# Mutating an antibody Fv against a recombinase catalytic domain protein

Our target is a resolvase/invertase-type recombinase catalytic domain-containing protein from Eubacteriales.

Target sequence: MVVAGRINKLAFYCRMNHRNRDYTQFIPEVSQTLDKRFGKGNWEMQMFYEIASGVDPARKEFNRLKMEMRAGKFDAVIIITA

Starting antibody Fv: VH: QVQLVQSGAEVKKPGSSVKVSCKASGGSLEEPPVSWVRQAPGQGLEWMGWISTFLDTTNYAQKFQGRVIITADESSNTAYMELNSLKSEDTAVYYCAKASYLVLYDPLGPHVTALDIWGQGTMVTVSS VL: DIVLTQTPLSLPVSLGDQASISCRSSQSLVNIDGDTMLHWYLQKPGQSPKLLIYKVSNRFSGVPDRFSGSGSGTDFTLKISRVEAEDLGVYFCSQGVHSARYTFGAGTKLELK

Predicted structure:
Amino acid sequence: MVVAGRINKLAFYCRMNHRNRDYTQFIPEVSQTLDKRFGKGNWEMQMFYEIASGVDPARKEFNRLKMEMRAGKFDAVIIITA
Amino acid sequence: QVQLVQSGAEVKKPGSSVKVSCKASGGSLEEPPVSWVRQAPGQGLEWMGWISTFLDTTNYAQKFQGRVIITADESSNTAYMELNSLKSEDTAVYYCAKASYLVLYDPLGPHVTALDIWGQGTMVTVSS
Amino acid sequence: DIVLTQTPLSLPVSLGDQASISCRSSQSLVNIDGDTMLHWYLQKPGQSPKLLIYKVSNRFSGVPDRFSGSGSGTDFTLKISRVEAEDLGVYFCSQGVHSARYTFGAGTKLELK
């Protein structure tokens, strides 16, 4: 639930398992989603990006995101895997 | 691009259990959540539950709570649906399905749009 | 649970006809963002369901423009402007507005007269 007058702390995670290496192609869609959900100007986003197989146990950014989420750092998490 | 390939048809006796597999190829099962949906012959679609490997949690339809167990094995990129205490009315085609690539998680749960990636289905027949 | 009621359950047509299918929801399908989370699928004989329309009126990739969706509140309609043979099958409306807990309408069988 959005808290009025508060900046929502959000995480964006993008994992790609092949050579489409430019996560910025998703930024317009992600921003639109966040604006609709939280309101324009009411959120800030920390990026978690990696190129790794979804079955790779050494997915460092994914594991870091899970740790930080469990520590309560984020109000919401957006995940894109392609 | 992502494809979901399910295990083959099964014939089961009442009272037994079935475990259907759903393996992703061309991409990852990781997220968004994987749902299981069944369809009895000549009938409609019935959502059974989902698993999110990101949240390490499951969510089950009330009708199947206590009888269904949905799991995932990340190392093999495979999800599983196990249905226990089978009855003849459990005869159905079982599908795994997921939304493509985007999910938002907040305290109210996962937010996805529609299920646009479906497995080919697994026929499970329960007969004496 | 949110109940979706489809009418008619069977819709006989001739090729080239316009077809119209209704879906009524027991509750609002509007999520916190103001999006209405009503979707339409087609299941052809012997195949898995395929997504046609998401969020009331958005055609999924590759879906012909003869398919259109409309509606608001709890009343939704799928229209096919000129039915082709490849359009025959069973149409389902669906929602998953709360925590991706999906429900489906009972289906409408689009079949030749």

Every structure and effect we discuss comes from computational prediction, not measurement.

## H:leucine 55 to isoleucine, H:aspartate 56 to arginine

This variant's predicted affinity is maintained, so the start remains our working design. H: and L: mark the heavy and light chains, each numbered sequentially; unprefixed residues are the target's.

H:Leu55 grazes Met69, and isoleucine loses that touch. Unlike aspartate, H:Arg56 rests against Arg70, which also gains a backbone hydrogen bond with H:Phe54. But two positive charges now meet, and H:Asn77 leaves Val55, so gains and costs may cancel.

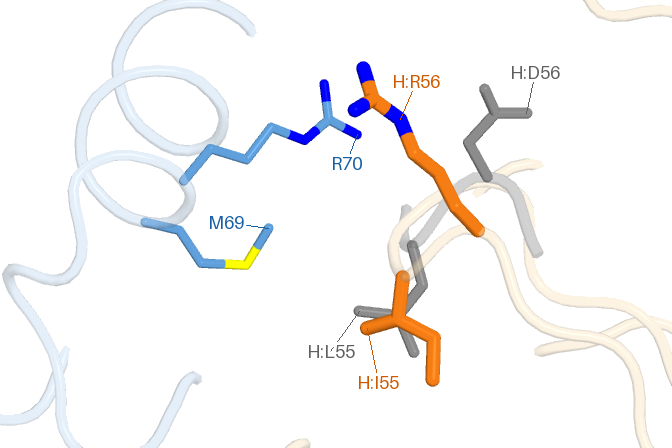
H:aspartate 56 to arginine and H:leucine 55 to isoleucine near Met69 and Arg70, with old side chains gray, new ones orange and target residues blue. Only one of the repeated predictions is pictured each time, with dashes for its possible hydrogen bonds; the discussion ignores those that don't recur across predictions.

## H:aspartate 106 to asparagine, L:aspartate 33 to threonine

The predicted binding outlook is strongly negative. Beforehand, H:Asp106 forms a salt bridge with Arg37, and L:Asp33 lies against Lys36 and Arg37. Afterward, the binder cannot be placed reliably. Removing two acids from this basic patch is a plausible cause.

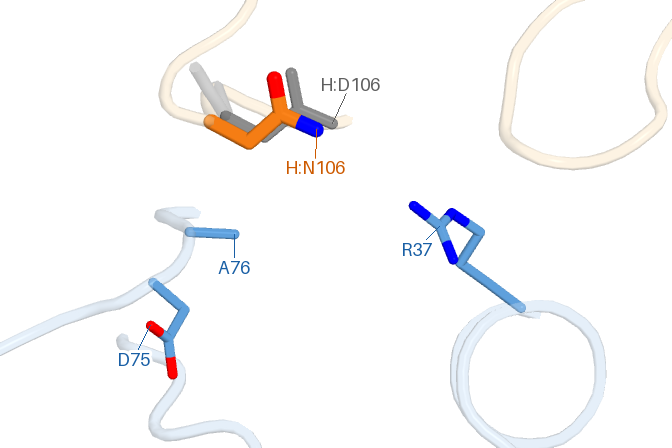
H:aspartate 106 to asparagine, with Arg37, Asp75 and Ala76.

## H:serine 28 to tryptophan, H:leucine 102 to valine, L:aspartate 33 to lysine

Per the model, binding moves sharply downward, leaving no trustworthy structure. The original residues touch Gly54, Ile80 and the basic patch, respectively. Tryptophan may crowd its site, valine may fall short, and lysine may be repelled, but we cannot separate these effects.

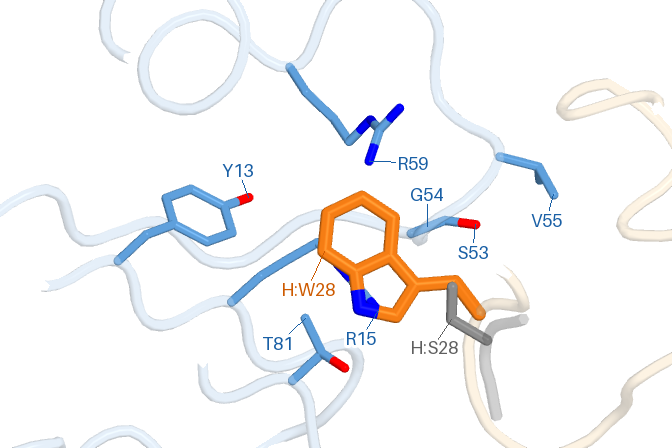
H:serine 28 to tryptophan, overlaid on the earlier pose near Gly54, Val55 and Arg59.

## H:threonine 57 to arginine, L:glycine 96 to asparagine

Our model estimates that this pair boosts binding, and both join the working design. Neither position holds a steady target contact before or after, so the contacts leave the gain unexplained.

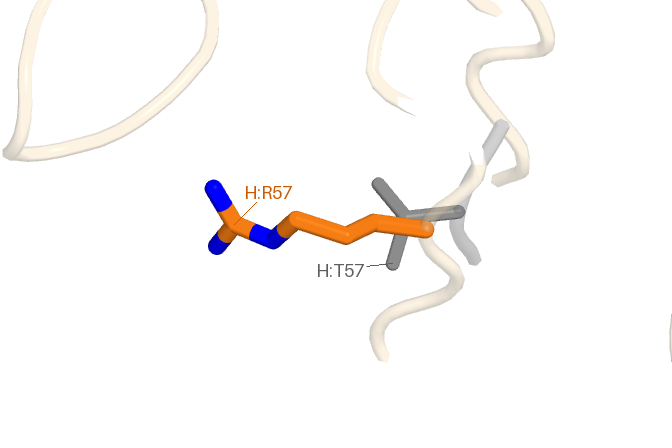
H:threonine 57 to arginine, with no target residue near enough to draw.

## H:glycine 27 to arginine, H:glutamate 31 to aspartate, H:tyrosine 105 to histidine

Carrying these mutations, the binder is predicted to hold more weakly than the working design. H:Arg27 trades glycine's faint touch on Arg15 for a hydrogen bond to Thr81. H:His105 keeps tyrosine's backbone bond to Val77 and its contact with Ile79.

The clearest loss is at H:Glu31, which bridges to Arg15 and leans on Ile79 and Thr81. Aspartate, one carbon shorter, only skims the surface, suggesting that reach matters alongside charge.

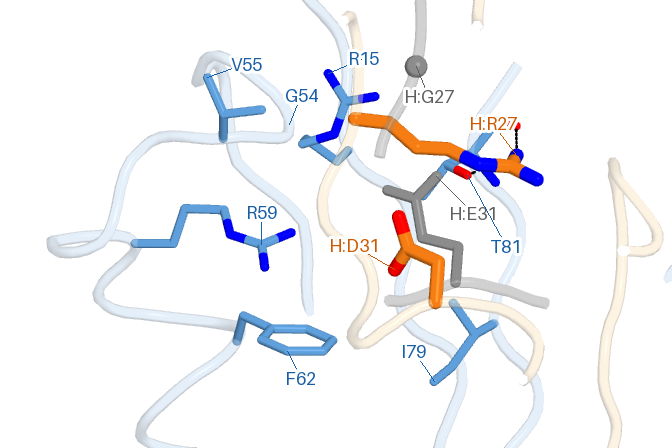
H:glutamate 31 to aspartate and H:glycine 27 to arginine, with Arg15, Arg59, Ile79 and Thr81.

## H:leucine 104 to phenylalanine, H:tyrosine 105 to phenylalanine, L:aspartate 33 to glutamate

This variant's computed affinity decreases. H:Phe104 keeps leucine's contact with Ile78 and adds Leu34, Arg37, Phe38 and Ala76. H:Phe105 preserves tyrosine's contacts, while L:Glu33 retains the Arg37 salt bridge and reaches Lys36. These richer contacts do not explain the decline, though the new ring might fit awkwardly.

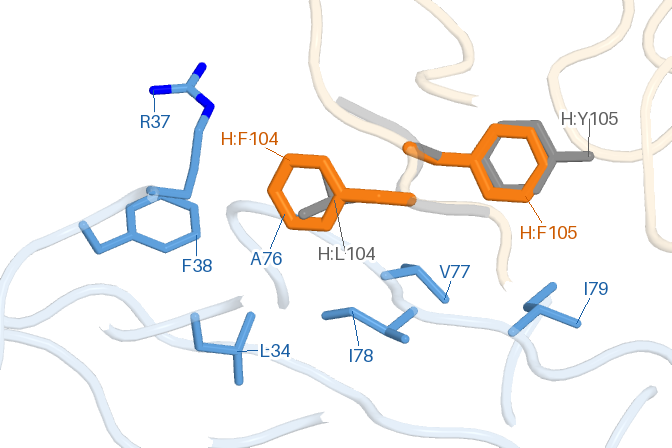
H:leucine 104 and H:tyrosine 105 to phenylalanine, with Leu34, Phe38, Ile78 and Ile79.

## H:leucine 55 to isoleucine, H:aspartate 56 to arginine, L:serine 99 to threonine

The modelled outlook for binding is positive, and we carry all three forward. H:Arg56 again meets Arg70, and H:Phe54 again gains its backbone bond there. The other two positions have no lasting target contact, old or new. Since the heavy-chain pair alone is neutral on the starting design, the difference may involve L:Thr99 or the mutations adopted since.

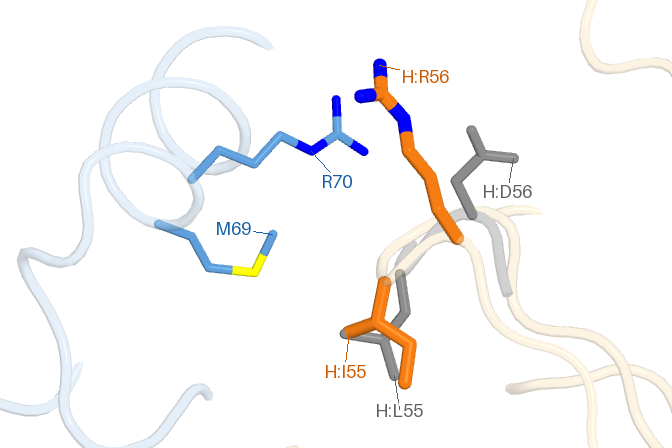
H:aspartate 56 to arginine and H:leucine 55 to isoleucine, beside Met69 and Arg70.

## H:valine 103 to tyrosine, L:aspartate 35 to leucine

Relative to the working design, predicted binding moves steeply downward. Leucine cannot keep L:Asp35's salt bridge to Lys36. H:Tyr103 preserves valine's backbone bond and packing with Ile79, but H:Glu31 slips off Ile79 and Thr81, and H:Ser28 off Gly54. Both the lost charge and the added bulk may contribute.

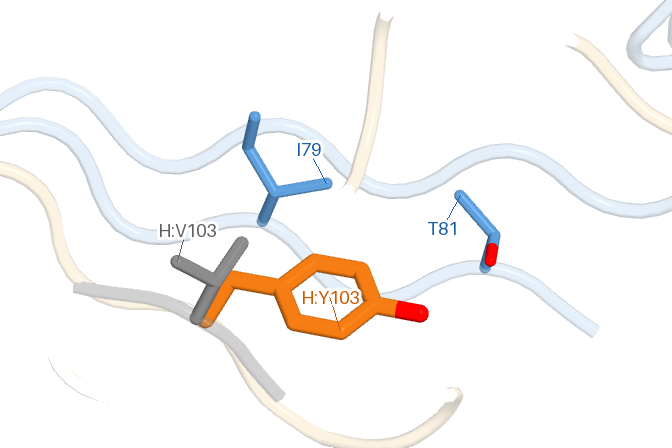
H:valine 103 to tyrosine, with Ile79 and Thr81.

## H:proline 32 to asparagine, H:valine 112 to threonine

The model estimates that these mutations strengthen binding, so both enter the working design. Neither site steadily engages the target in either form. Replacing a rigid proline might help neighboring H:Glu31 settle, but that is an inference.

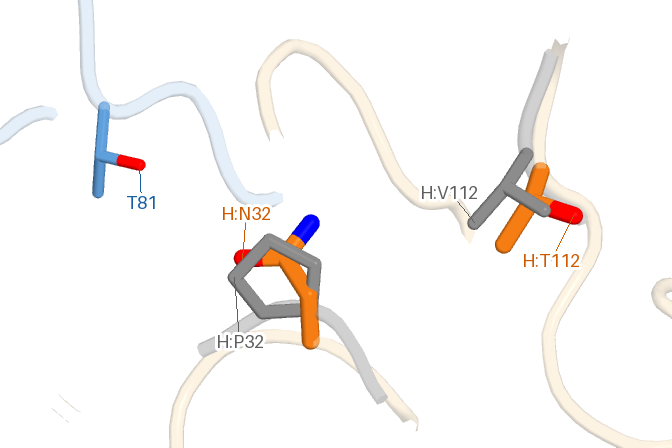
H:proline 32 to asparagine and H:valine 112 to threonine, with Thr81.

## H:isoleucine 55 to leucine, H:threonine 112 to valine

With these two reversions, the predicted interaction roughly matches that of the working design, which stays unchanged. Both positions remain without stable target contacts. This suggests that H:Asn32 matters more than H:Thr112 in the preceding gain.

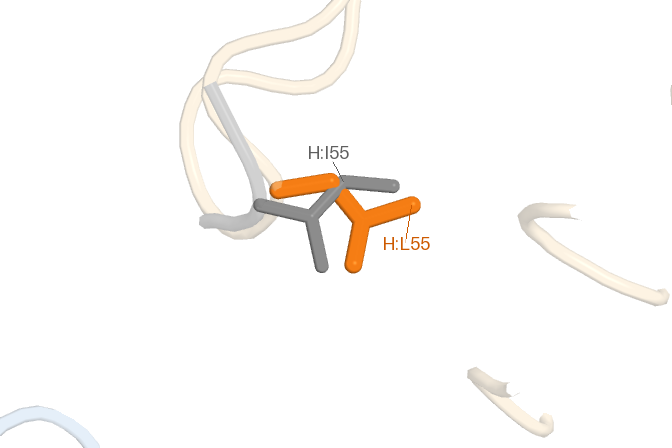
H:isoleucine 55 to leucine, with no target residue within drawing distance.

## H:tyrosine 101 to lysine, H:leucine 104 to methionine

Expected affinity is maintained, and we adopt neither mutation. H:Tyr101 lies against Phe26, Glu29 and Ile80 and hydrogen-bonds to Glu29; lysine instead makes a backbone bond with Thr81. H:Met104 keeps Ile78 but loses Arg37. The tyrosine ring appears replaceable, perhaps because backbone pairing compensates.

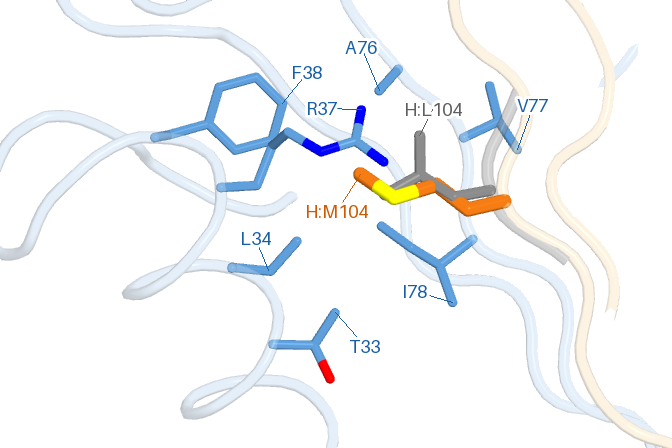
H:leucine 104 to methionine, with Leu34, Arg37 and Ile78.

## H:arginine 56 to glutamine, H:proline 107 to alanine

The computed binding outlook is neutral, so the working design stands. H:Gln56 still rests on Arg70, now without the like charge, while H:Ala107 loses proline's slight touch on Asp75. Repulsion between the arginines therefore seems to cost little.

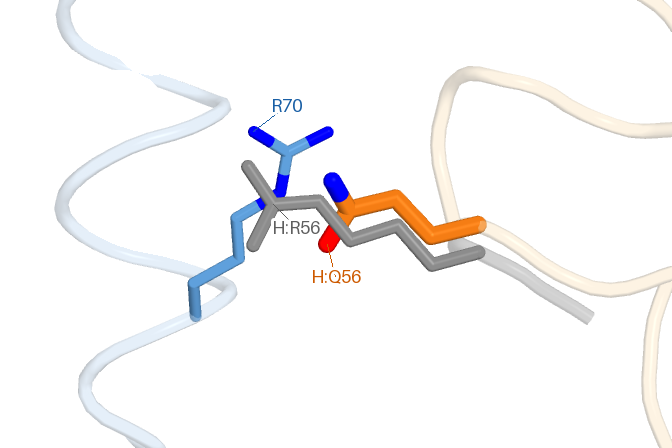
H:arginine 56 to glutamine, beside Arg70.

## H:serine 28 to aspartate, H:tyrosine 105 to tryptophan

Per the model, binding falls far below the working design's. Where serine only brushes Gly54 and Arg59, H:Asp28 packs against the first and forms a salt bridge with the second. H:Trp105 keeps tyrosine's contacts and adds packing with Val77, and H:Glu30 gains a bridge to Arg70. Nothing in these contacts accounts for the drop, though tryptophan's bulk is a suspect.

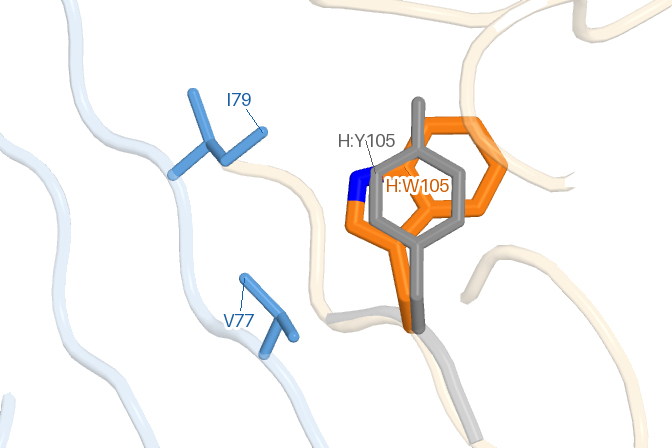
H:tyrosine 105 to tryptophan, with Val77 and Ile79.

## H:glutamate 31 to tryptophan, H:tyrosine 105 to arginine

Our model estimates greatly diminished binding, with no dependable placement of the binder. In the working design, H:Glu31 bridges to both Arg15 and Arg59, which tryptophan cannot do. H:Arg105 would also put a charge where tyrosine covers hydrophobic Ile79. Either change could be responsible.

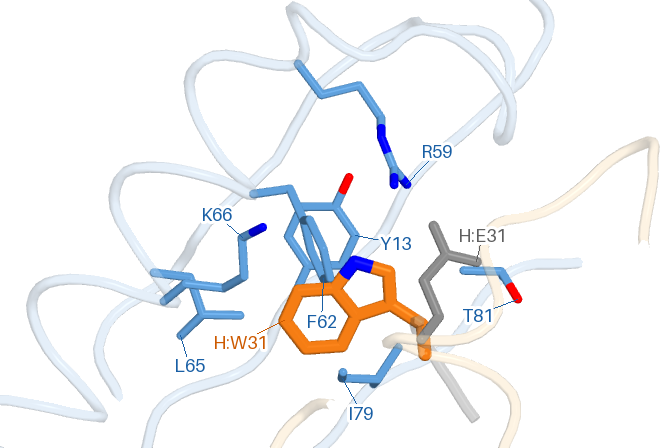
H:glutamate 31 to tryptophan, overlaid on the earlier pose near Arg59, Phe62 and Thr81.

## H:asparagine 32 to glutamine, H:arginine 56 to glycine, H:leucine 102 to phenylalanine

Carrying this trio, the binder is predicted to bind about as well as the working design, which we keep. H:Gln32 newly grazes Ile79 and Thr81, and H:Phe102 covers Ile78 and Ile80 as leucine does. H:Gly56 gives up Arg70, and H:Phe54's backbone bond there disappears, so those contacts seem dispensable here.

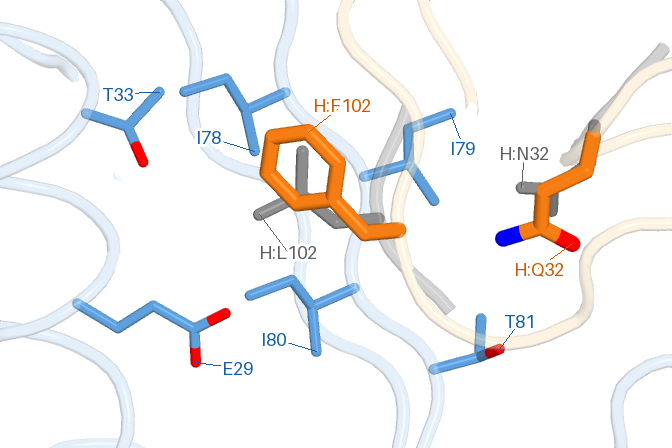
H:leucine 102 to phenylalanine and H:asparagine 32 to glutamine, with Ile78, Ile79, Ile80 and Thr81.

## The final design and what the target wants

Our best design combines H:Asn32, H:Ile55, H:Arg56, H:Arg57, H:Thr112, L:Asn96 and L:Thr99. It is predicted to bind far better than the start, with a confidently modelled interface.

Final sequence: VH: QVQLVQSGAEVKKPGSSVKVSCKASGGSLEENPVSWVRQAPGQGLEWMGWISTFIRRTNYAQKFQGRVIITADESSNTAYMELNSLKSEDTAVYYCAKASYLVLYDPLGPHTTALDIWGQGTMVTVSS VL: DIVLTQTPLSLPVSLGDQASISCRSSQSLVNIDGDTMLHWYLQKPGQSPKLLIYKVSNRFSGVPDRFSGSGSGTDFTLKISRVEAEDLGVYFCSQNVHTARYTFGAGTKLELK

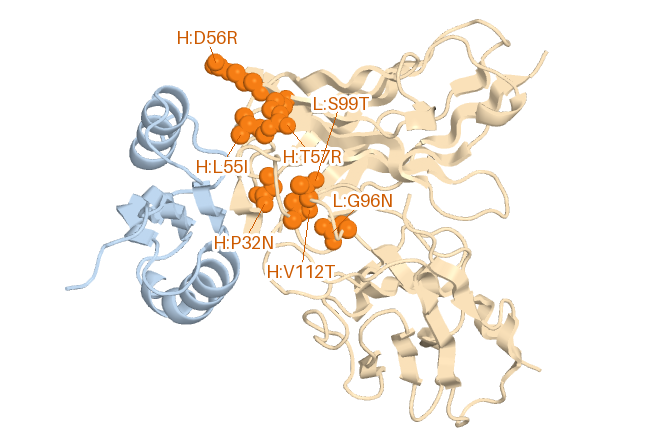
The final complex, with the target pale blue, the binder pale orange and mutated side chains as orange spheres.

The predictions favor preserving the central contacts and adjusting their surroundings: of the adopted mutations, only H:Arg56 steadily touches the target. At the center, H:Val103 and H:Tyr105 pair their backbones with the target's strand at Ile79 and Val77. H:Phe54, never varied, sits among Phe62, Leu65, Met69 and that strand. Hydrophobic side chains suit H:102 and H:104, with phenylalanine tolerated at the former and methionine at the latter.

Around this core, the predictions favor acids facing the target's bases: H:Glu31 for Arg15 and Arg59, H:Glu30 for Lys66, H:Asp106 and L:Asp33 for Arg37, and L:Asp35 for Lys36. H:56 and H:101 are more permissive, and H:32 appears to prefer an amide to proline.

They disfavor removing the acids we have varied, shortening H:Glu31, enlarging H:Val103, or replacing H:Ser28 or H:Tyr105, although each warning rests on mutations made in combination. Extra contacts alone do not ensure better predicted binding.